# Reading a minibinder's interface with an ABM domain protein

The starting design is a 70-residue minibinder that lays its third strand alongside a strand of its target, an ABM domain-containing protein from Desulfobacterales. All structures and binding outcomes here are computer predictions, with nothing measured in the laboratory.

Target sequence: MQWTEIIHVRAFSQDFRERALEEAQELSLTGAPEALEAITLWRRSDLPTDLNIVLRWSEQQDQQAHSSVGLQLAKSFSRFGWVSHSMWSDPKGIGKTDHAKRALNMDDAQEVKLTLP

Starting binder: PNKVEKLIELLKKRGLLSEDLLEELEKWANLDDVEIEKYKFEGVTSVRVSSKDPKPIGDYLSIPIGEDDQ

Computed backbone of the complex, before any changes:
């Protein structure tokens, strides 16, 4: 079961967001748990201080709320601003490029390219 | 005052309380069983706000309170 871990950074300024992004771009999956499939980085389009670091997990073995990777990232990136950390599971996808499925239910469609800050 | 209200006062006294942060912390102040933990990581002292209840935006909120201890 896939799940997503989001580290939302609201940086002190746009400059701090860009510095946080530069540091986040140096992140590596080397040495990370095999269940960590990807790290994606998102600038918030309508608020230049905000950055999301999104961890995609293939499964969560024995974690109750947060991964150790996620906790370390949240602690490290707190130097750029304040940080909110959340866990998202059981995605409901419209993401097979089937446009008819995308029109079914907006409550279930919130994972398409949207990041909840 | 509850723990979150005390944190708001601390941040205000240190000049670290923006309107956005205040709005977020006020949502946290409405929760029961809020825990506030001070921690230091890589030279930065921060405060973590968490709760067992459903949370306003994330599972916890982390706020740096300064390397200068000001």
């Amino acid at each position: 079961m896939q799940w997503t871990e989001i580290i939302h950074v609201r940086a002190f300024s746009q400059d701090f967001r860009e510095r946080a992004l530069e540091e986040a771009q140096e992140l590596s999956l080397t040495g990370a748990p095999e269940a960590l499939e990807a790290i994606t980085l998102w600038r918030r389009s309508d608020l230049p201080t905000d950055l999301n670091i999104v961890l995609r997990w293939s499964e969560q073995q024995d974690q109750q709320a947060h991964s150790s990777v996620g906790l370390q990232l949240a602690k490290s990136f707190s130097r750029f601003g304040w940080v909110s950390h959340s866990m998202w599971s059981d995605p409901k996808g419209i993401g097979k490029t089937d446009h008819a499925k995308r029109a079914l239910n907006m409550d279930d469609a919130q994972e398409v390219k949207l990041t909840l800050p | 005052p509850n723990k979150v209200e005390k944190l708001i006062e601390l941040l205000k006294k240190r000049g670290l309380l923006s309107e956005d942060l205040l709005e977020e912390l006020e949502k946290w102040a409405n929760l029961d069983d809020v825990e506030i933990e001070k921690y230091k990581f890589e030279g930065v002292t921060s405060v973590r706000v968490s709760s067992k209840d459903p949370k306003p935006i994330g599972d916890y909120l982390s706020i740096p309170i300064g390397e200068d201890d000001q």

The binder's Y60 and S62 pair through backbone hydrogen bonds with the target's H85 and V83. On one side, binder residues L21, E24, L61, I63 and P64 gather around the target's W82, while the binder's D20 forms a salt bridge with target R10. On the other, the binder's Y39, F41, E42 and V44 face the target helix carrying K75, S76, S78 and R79.

Each design is made from, and compared with, the best so far, called the incumbent. Changes are always to the binder.

## 1. E24L, Y39F, S62G and P64A

E24 in the second helix and P64 in the third strand rest against the target's W82, with P64 also reaching F12, S78 and G81. Y39 and S62 both hydrogen-bond to target S78. Do these changes leave predicted binding intact?

No, they impair it, and the complex cannot be modelled with confidence. Lost hydroxyls or a more flexible strand could be responsible, but no single change can be blamed.

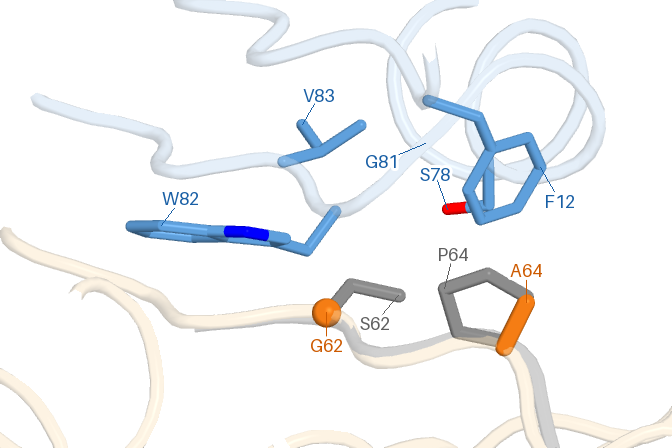
S62G and P64A, laid onto the earlier pose near target F12, S78 and W82, with old side chains gray, new ones orange and target residues blue. In every panel, a dashed line is a polar contact in that particular model; the text follows the consensus of the predictions, so the two can differ.

## 2. Y39F

Y39, in the first strand, lies against the target's K75 and hydrogen-bonds to S78. Is predicted binding enhanced when phenylalanine replaces it?

No, it is diminished. The binder adopts a different pose, in which F39 has no lasting contact with the target. Only a hydroxyl has been removed, which suggests that its bond to S78 helps hold the binder in place.

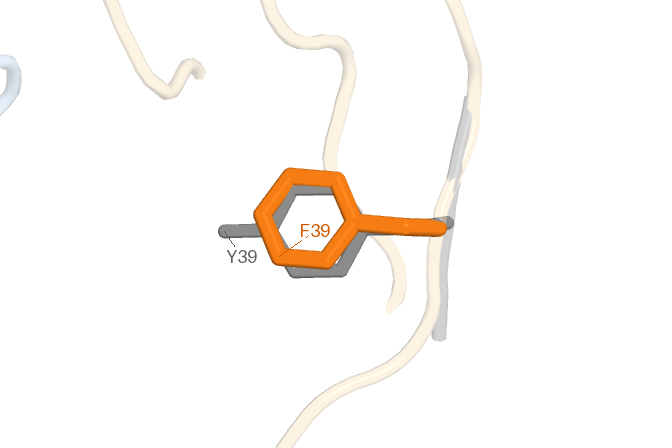
Y39F, with the old binder laid onto the new pose and no target residue near enough to draw.

## 3. D20N, L21F, E24I and R48Y

D20 pairs with the target's R10, L21 and E24 touch W82, and R48 in the second strand sits near the like-charged K75 of the target. With these changes, is modelled binding tightened or loosened?

Loosened, and greatly, by the look of it. No reliable pose emerges. Any relief from removing the repulsion at position 48 may be outweighed by neutralising D20 or reshaping the contact with W82, though the effects cannot be separated.

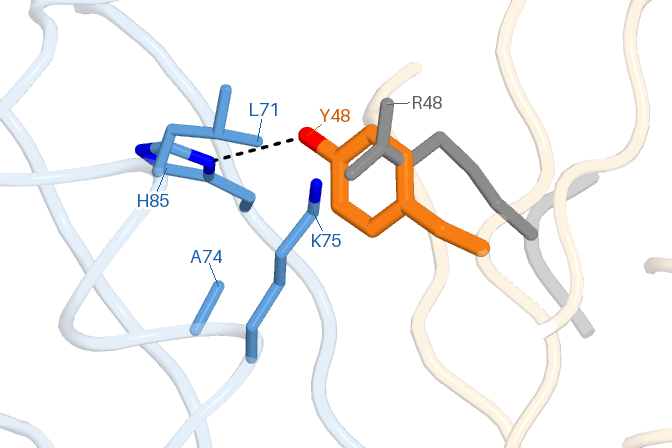
R48Y beside target L71, A74, K75 and H85.

## 4. S62Y

S62 pairs its backbone with the target's V83 and hydrogen-bonds to S78. Would one anticipate a tyrosine here to bind less well than the incumbent?

No, far better binding is predicted. Y62 keeps the backbone pairing, nestles against target A74, K75, V83 and H85, and hydrogen-bonds to H85. The ring probably fills space between the target's helix and strand that serine leaves empty.

Elsewhere, binder E42 gains packing against R79, D59 loses its hydrogen bond to H66, and Y60 gives up its side-chain contacts with H85. This design becomes the incumbent.

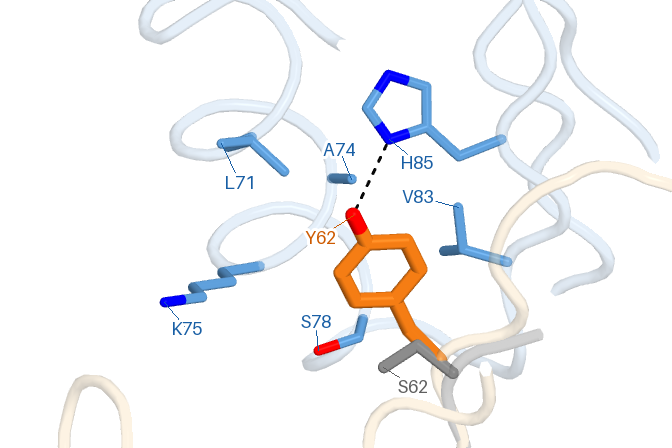
S62Y among target A74, K75, S78, V83 and H85.

## 5. Y39F with Y62 in place

In the new incumbent, Y39 still touches the target's K75 and bonds to S78. How would you characterise the impact of Y39F on the modelled bound state now?

It is destabilised. F39 stays against K75 but cannot bond to S78. The binder's Y62 also loses its hydrogen bond to H85, and R48 no longer lies near K75. The same setback in both backgrounds points to the Y39 hydroxyl as an anchor.

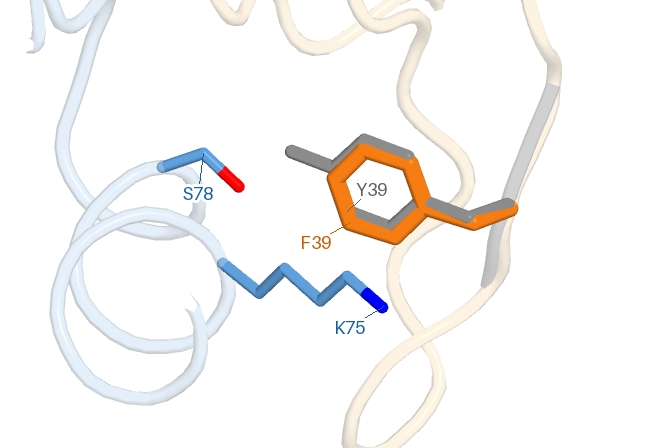
Y39F next to target K75 and S78.

## 6. E42D

E42, in a loop, lies along the target's R79 and forms a salt bridge with it. Does shortening it to aspartate leave predicted binding intact?

Yes, essentially untouched. D42 keeps both the packing and the salt bridge, perhaps because a loop and a long, flexible arginine can absorb the difference in reach. The incumbent keeps E42.

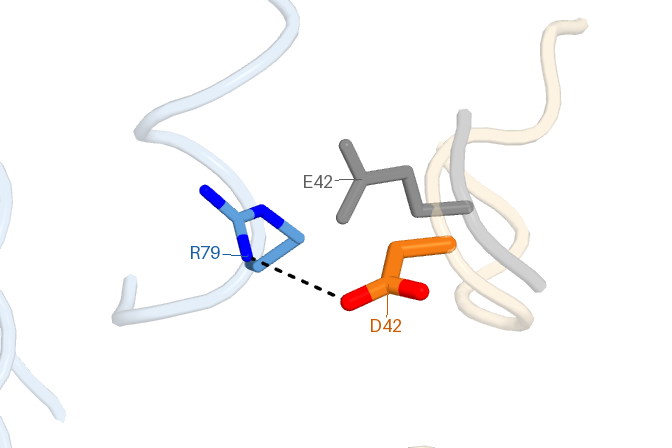
E42D facing target R79.

## 7. Y62F

Y62 sits among the target's A74, K75, V83 and H85, hydrogen-bonding to the last. Is predicted binding enhanced by phenylalanine here?

No, it is sharply diminished, and the binder's placement becomes uncertain. A ring alone is evidently insufficient. The hydroxyl probably matters because it gives the neighbouring histidine a polar partner.

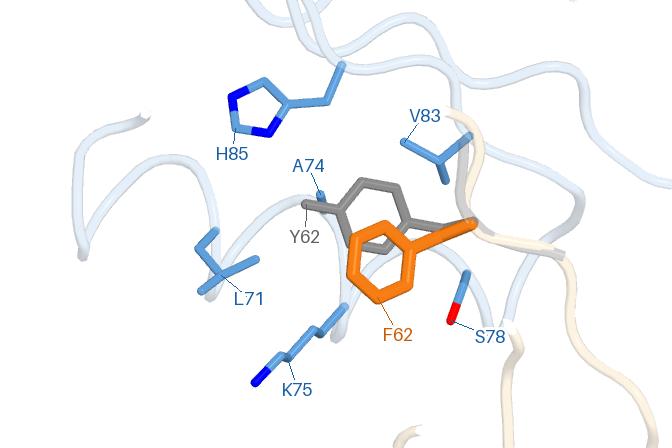
Y62F among target A74, K75, V83 and H85.

## 8. E42L

E42 offers the target's R79 both surface contact and an opposite charge. With uncharged leucine instead, is modelled binding tightened or loosened?

Seemingly neither. L42 still rests against R79, without a salt bridge. Since aspartate and leucine both serve, contact with the arginine appears sufficient and the charge optional. The incumbent stands.

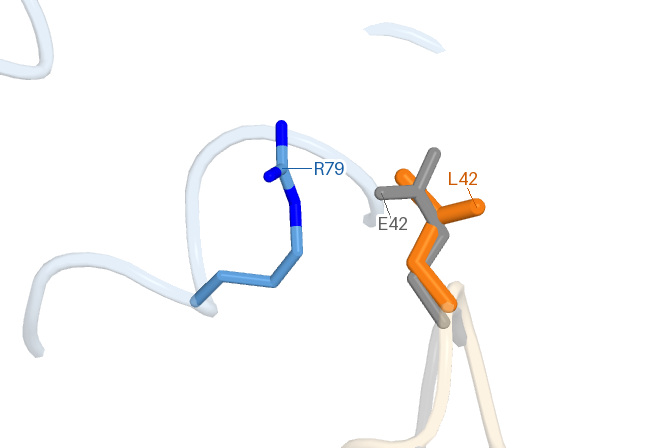
E42L facing target R79.

## 9. S18K, S46Y, D59I and Y62D

S18 grazes the target's W82, S46 brushes S78, and D59 lightly meets H66, H85 and S86. Y62 lies between the target's helix and strand. Would one anticipate weaker binding from this variant?

Yes, much weaker binding is predicted, with no dependable pose. Trading the Y62 ring for a short, charged group is a plausible cause, although the other changes, including added bulk at position 46, may contribute.

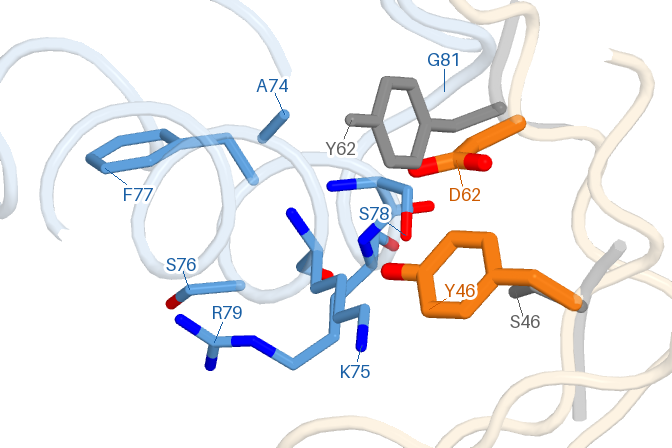
Y62D and S46Y, laid onto the earlier pose near target A74, K75, S78 and R79.

## 10. L61R

L61, in the third strand, presses against the target's W82 and S84. How does arginine here affect the modelled bound state?

It is strongly destabilised, and no convincing arrangement is found. Leucine offers the tryptophan a compact, nonpolar surface, whereas a long, charged side chain is probably hard to accommodate in this cluster.

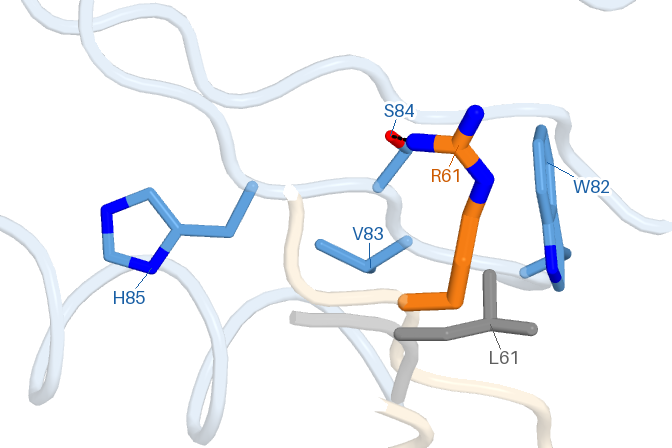
L61R beside target W82, V83, S84 and H85.

## 11. L21F

L21 reaches from the second helix to the target's W82. Does the larger phenylalanine leave predicted binding intact?

No, it impairs it severely. F21 touches target R10 and F12 as well as W82, and binder D59 gains hydrogen bonds to H66 and H85. However, the D20 salt bridge to R10 disappears, L61 leaves S84, and R48 moves away from K75. The ring may be too large, displacing its neighbours, so added contacts need not mean a better fit.

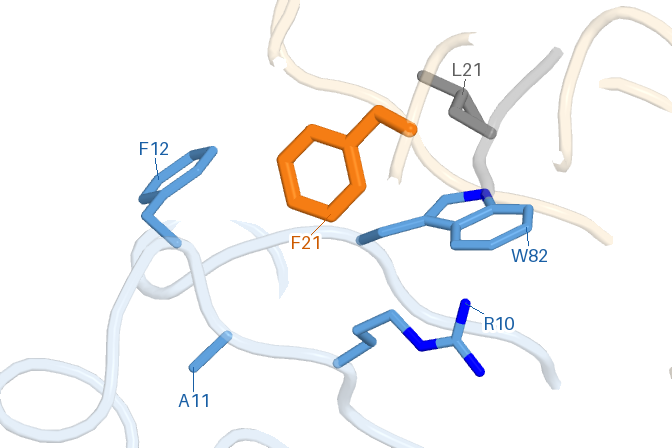
L21F near target R10, F12 and W82.

## 12. D59S

D59, in the loop before the third strand, only skims the target's H66, H85 and S86. Is predicted binding enhanced by serine here?

No, it is essentially unaltered. S59 makes similarly faint contacts and also brushes S84, suggesting that the acid contributes little. The incumbent stays.

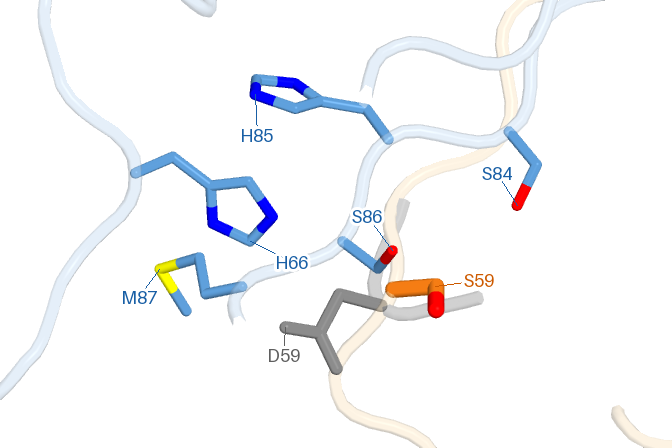
D59S near target H66, S84, H85 and S86.

## 13. F41Q

F41, in the first strand, now lies against the target's S76 and R79. With glutamine, is modelled binding tightened or loosened?

Neither, it seems. Q41 covers the same residues, so this polar stretch of helix appears not to need an aromatic partner. The change is not carried forward.

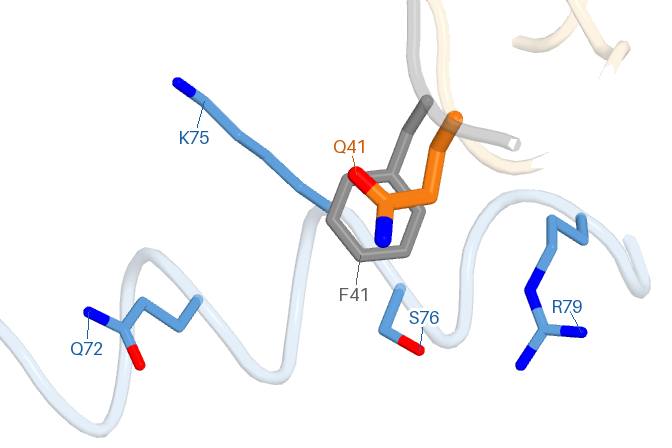
F41Q beside target K75, S76 and R79.

## 14. K3A, K12R, S18T and I57A

The binder's K3 and K12, in the first helix, and I57, in a loop, make no persistent contact with the target, while S18 just grazes W82. Would one anticipate this variant to bind less well than the incumbent?

No, comparable binding is predicted. T18 still grazes W82 and the others remain clear of the target, which probably explains the tolerance. The incumbent is retained.

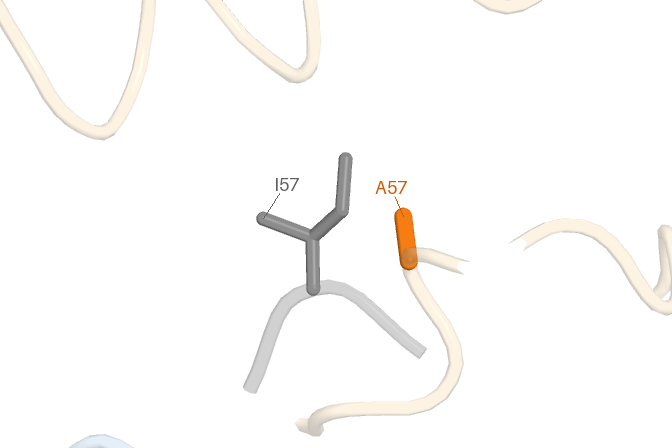
I57A, with no target residue near enough to draw.

## 15. Y60R

Y60 pairs its backbone with the target's H85 and sets its ring against H66 and L71. How would you characterise the impact of arginine on the modelled bound state?

It is greatly destabilised. R60 keeps the backbone bond and the H66 contact but loses L71, while binder I63 regains contact with W82. Arginine is probably a poor cover for the nonpolar leucine, and strand pairing alone does not seem to compensate.

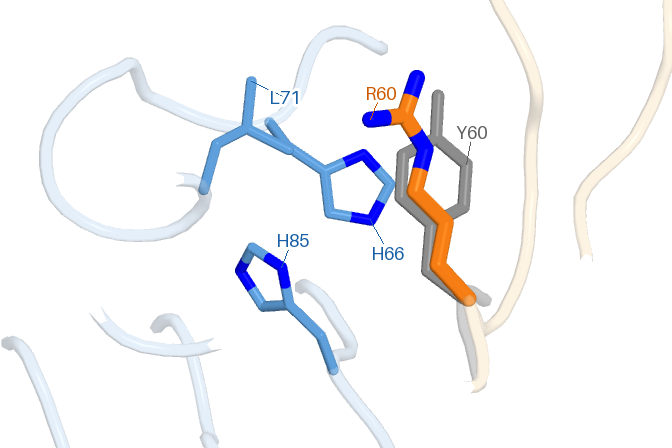
Y60R beside target H66, L71 and H85.

## 16. K12R, D20E, F41V and D59N

Binder K12 is clear of the target, D20 pairs with R10, F41 touches S76 and R79, and D59 skims H66, H85 and S86. Do these changes leave predicted binding intact?

Yes, and they improve it. E20 keeps the salt bridge, V41 touches R79 but no longer S76, and N59 hydrogen-bonds to target S84. Binder I63 also settles against W82, while R12 stays out of contact. The new hydrogen bond and packing may explain the gain, but no single change can take the credit. This design becomes the incumbent.

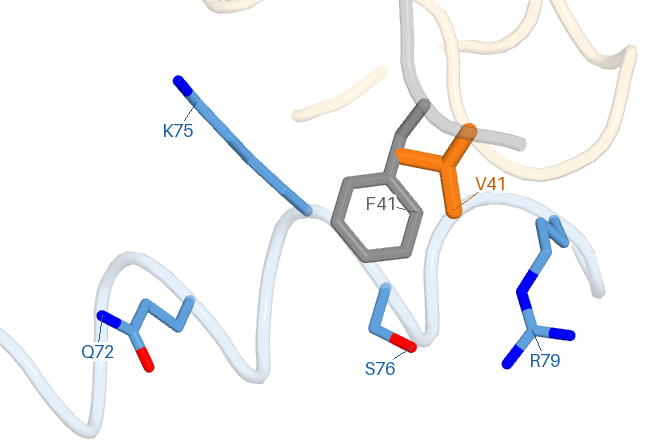
F41V beside target K75, S76 and R79.

## 17. E37Q, S46A, L61F and Y62S

E37, in the first strand, forms a salt bridge with the target's K75, and S46 brushes S78. L61 touches W82 and S84, while Y62 meets A74, K75, V83 and H85. Is predicted binding enhanced by this variant?

No, it is heavily diminished, leaving no trustworthy pose. Restoring serine at position 62 undoes a large earlier gain and is a likely contributor. The lost salt bridge and the extra bulk beside W82 may add to the damage.

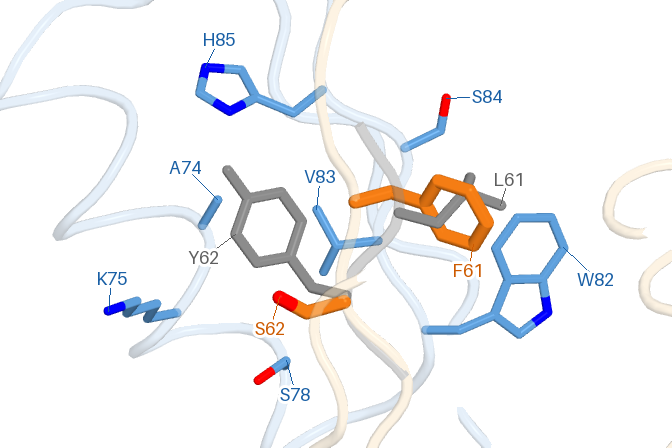
Y62S and L61F, laid onto the earlier pose near target A74, K75, W82 and H85.

## What the target asks of a binder

The best overall is design 16, carrying K12R, D20E, F41V, D59N and S62Y. Its interface is modelled with confidence, and its predicted binding is far better than the starting design's.

Final binder: PNKVEKLIELLRKRGLLSEELLEELEKWANLDDVEIEKYKVEGVTSVRVSSKDPKPIGNYLYIPIGEDDQ

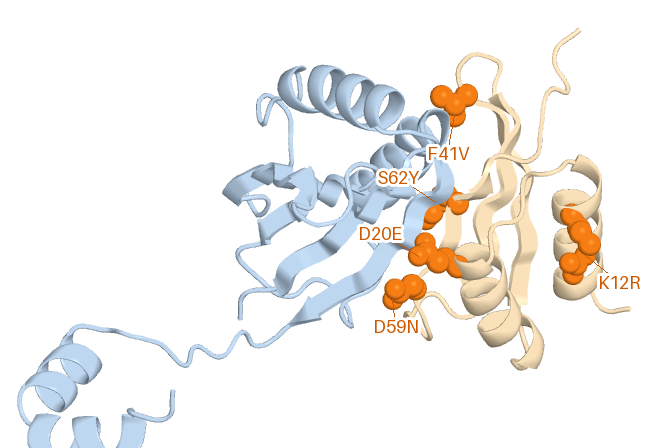
The final complex, with the target pale blue, the binder pale orange and side chains that differ from the start shown as orange spheres.

The predictions favor a binder strand paired with the target's V83 and H85 and supported by well-fitted side chains. Position 62 does best with tyrosine, its ring between helix and strand and its hydroxyl available to H85. Tyrosine also suits position 60, covering H66 and L71, and position 39, bonding to S78.

Around the target's W82, the predictions favor leucines at binder positions 21 and 61, joined in the final model by E24, I63 and P64. That model also has acids at positions 20 and 37 facing target R10 and K75, and N59 bonding to S84, though none of these is tested alone in that form. Positions 41, 42 and 59 tolerate some variety.

The changes to avoid, on these predictions, are removing the tyrosine hydroxyl at position 39 or 62, placing arginine at 60 or 61, and enlarging L21 to phenylalanine.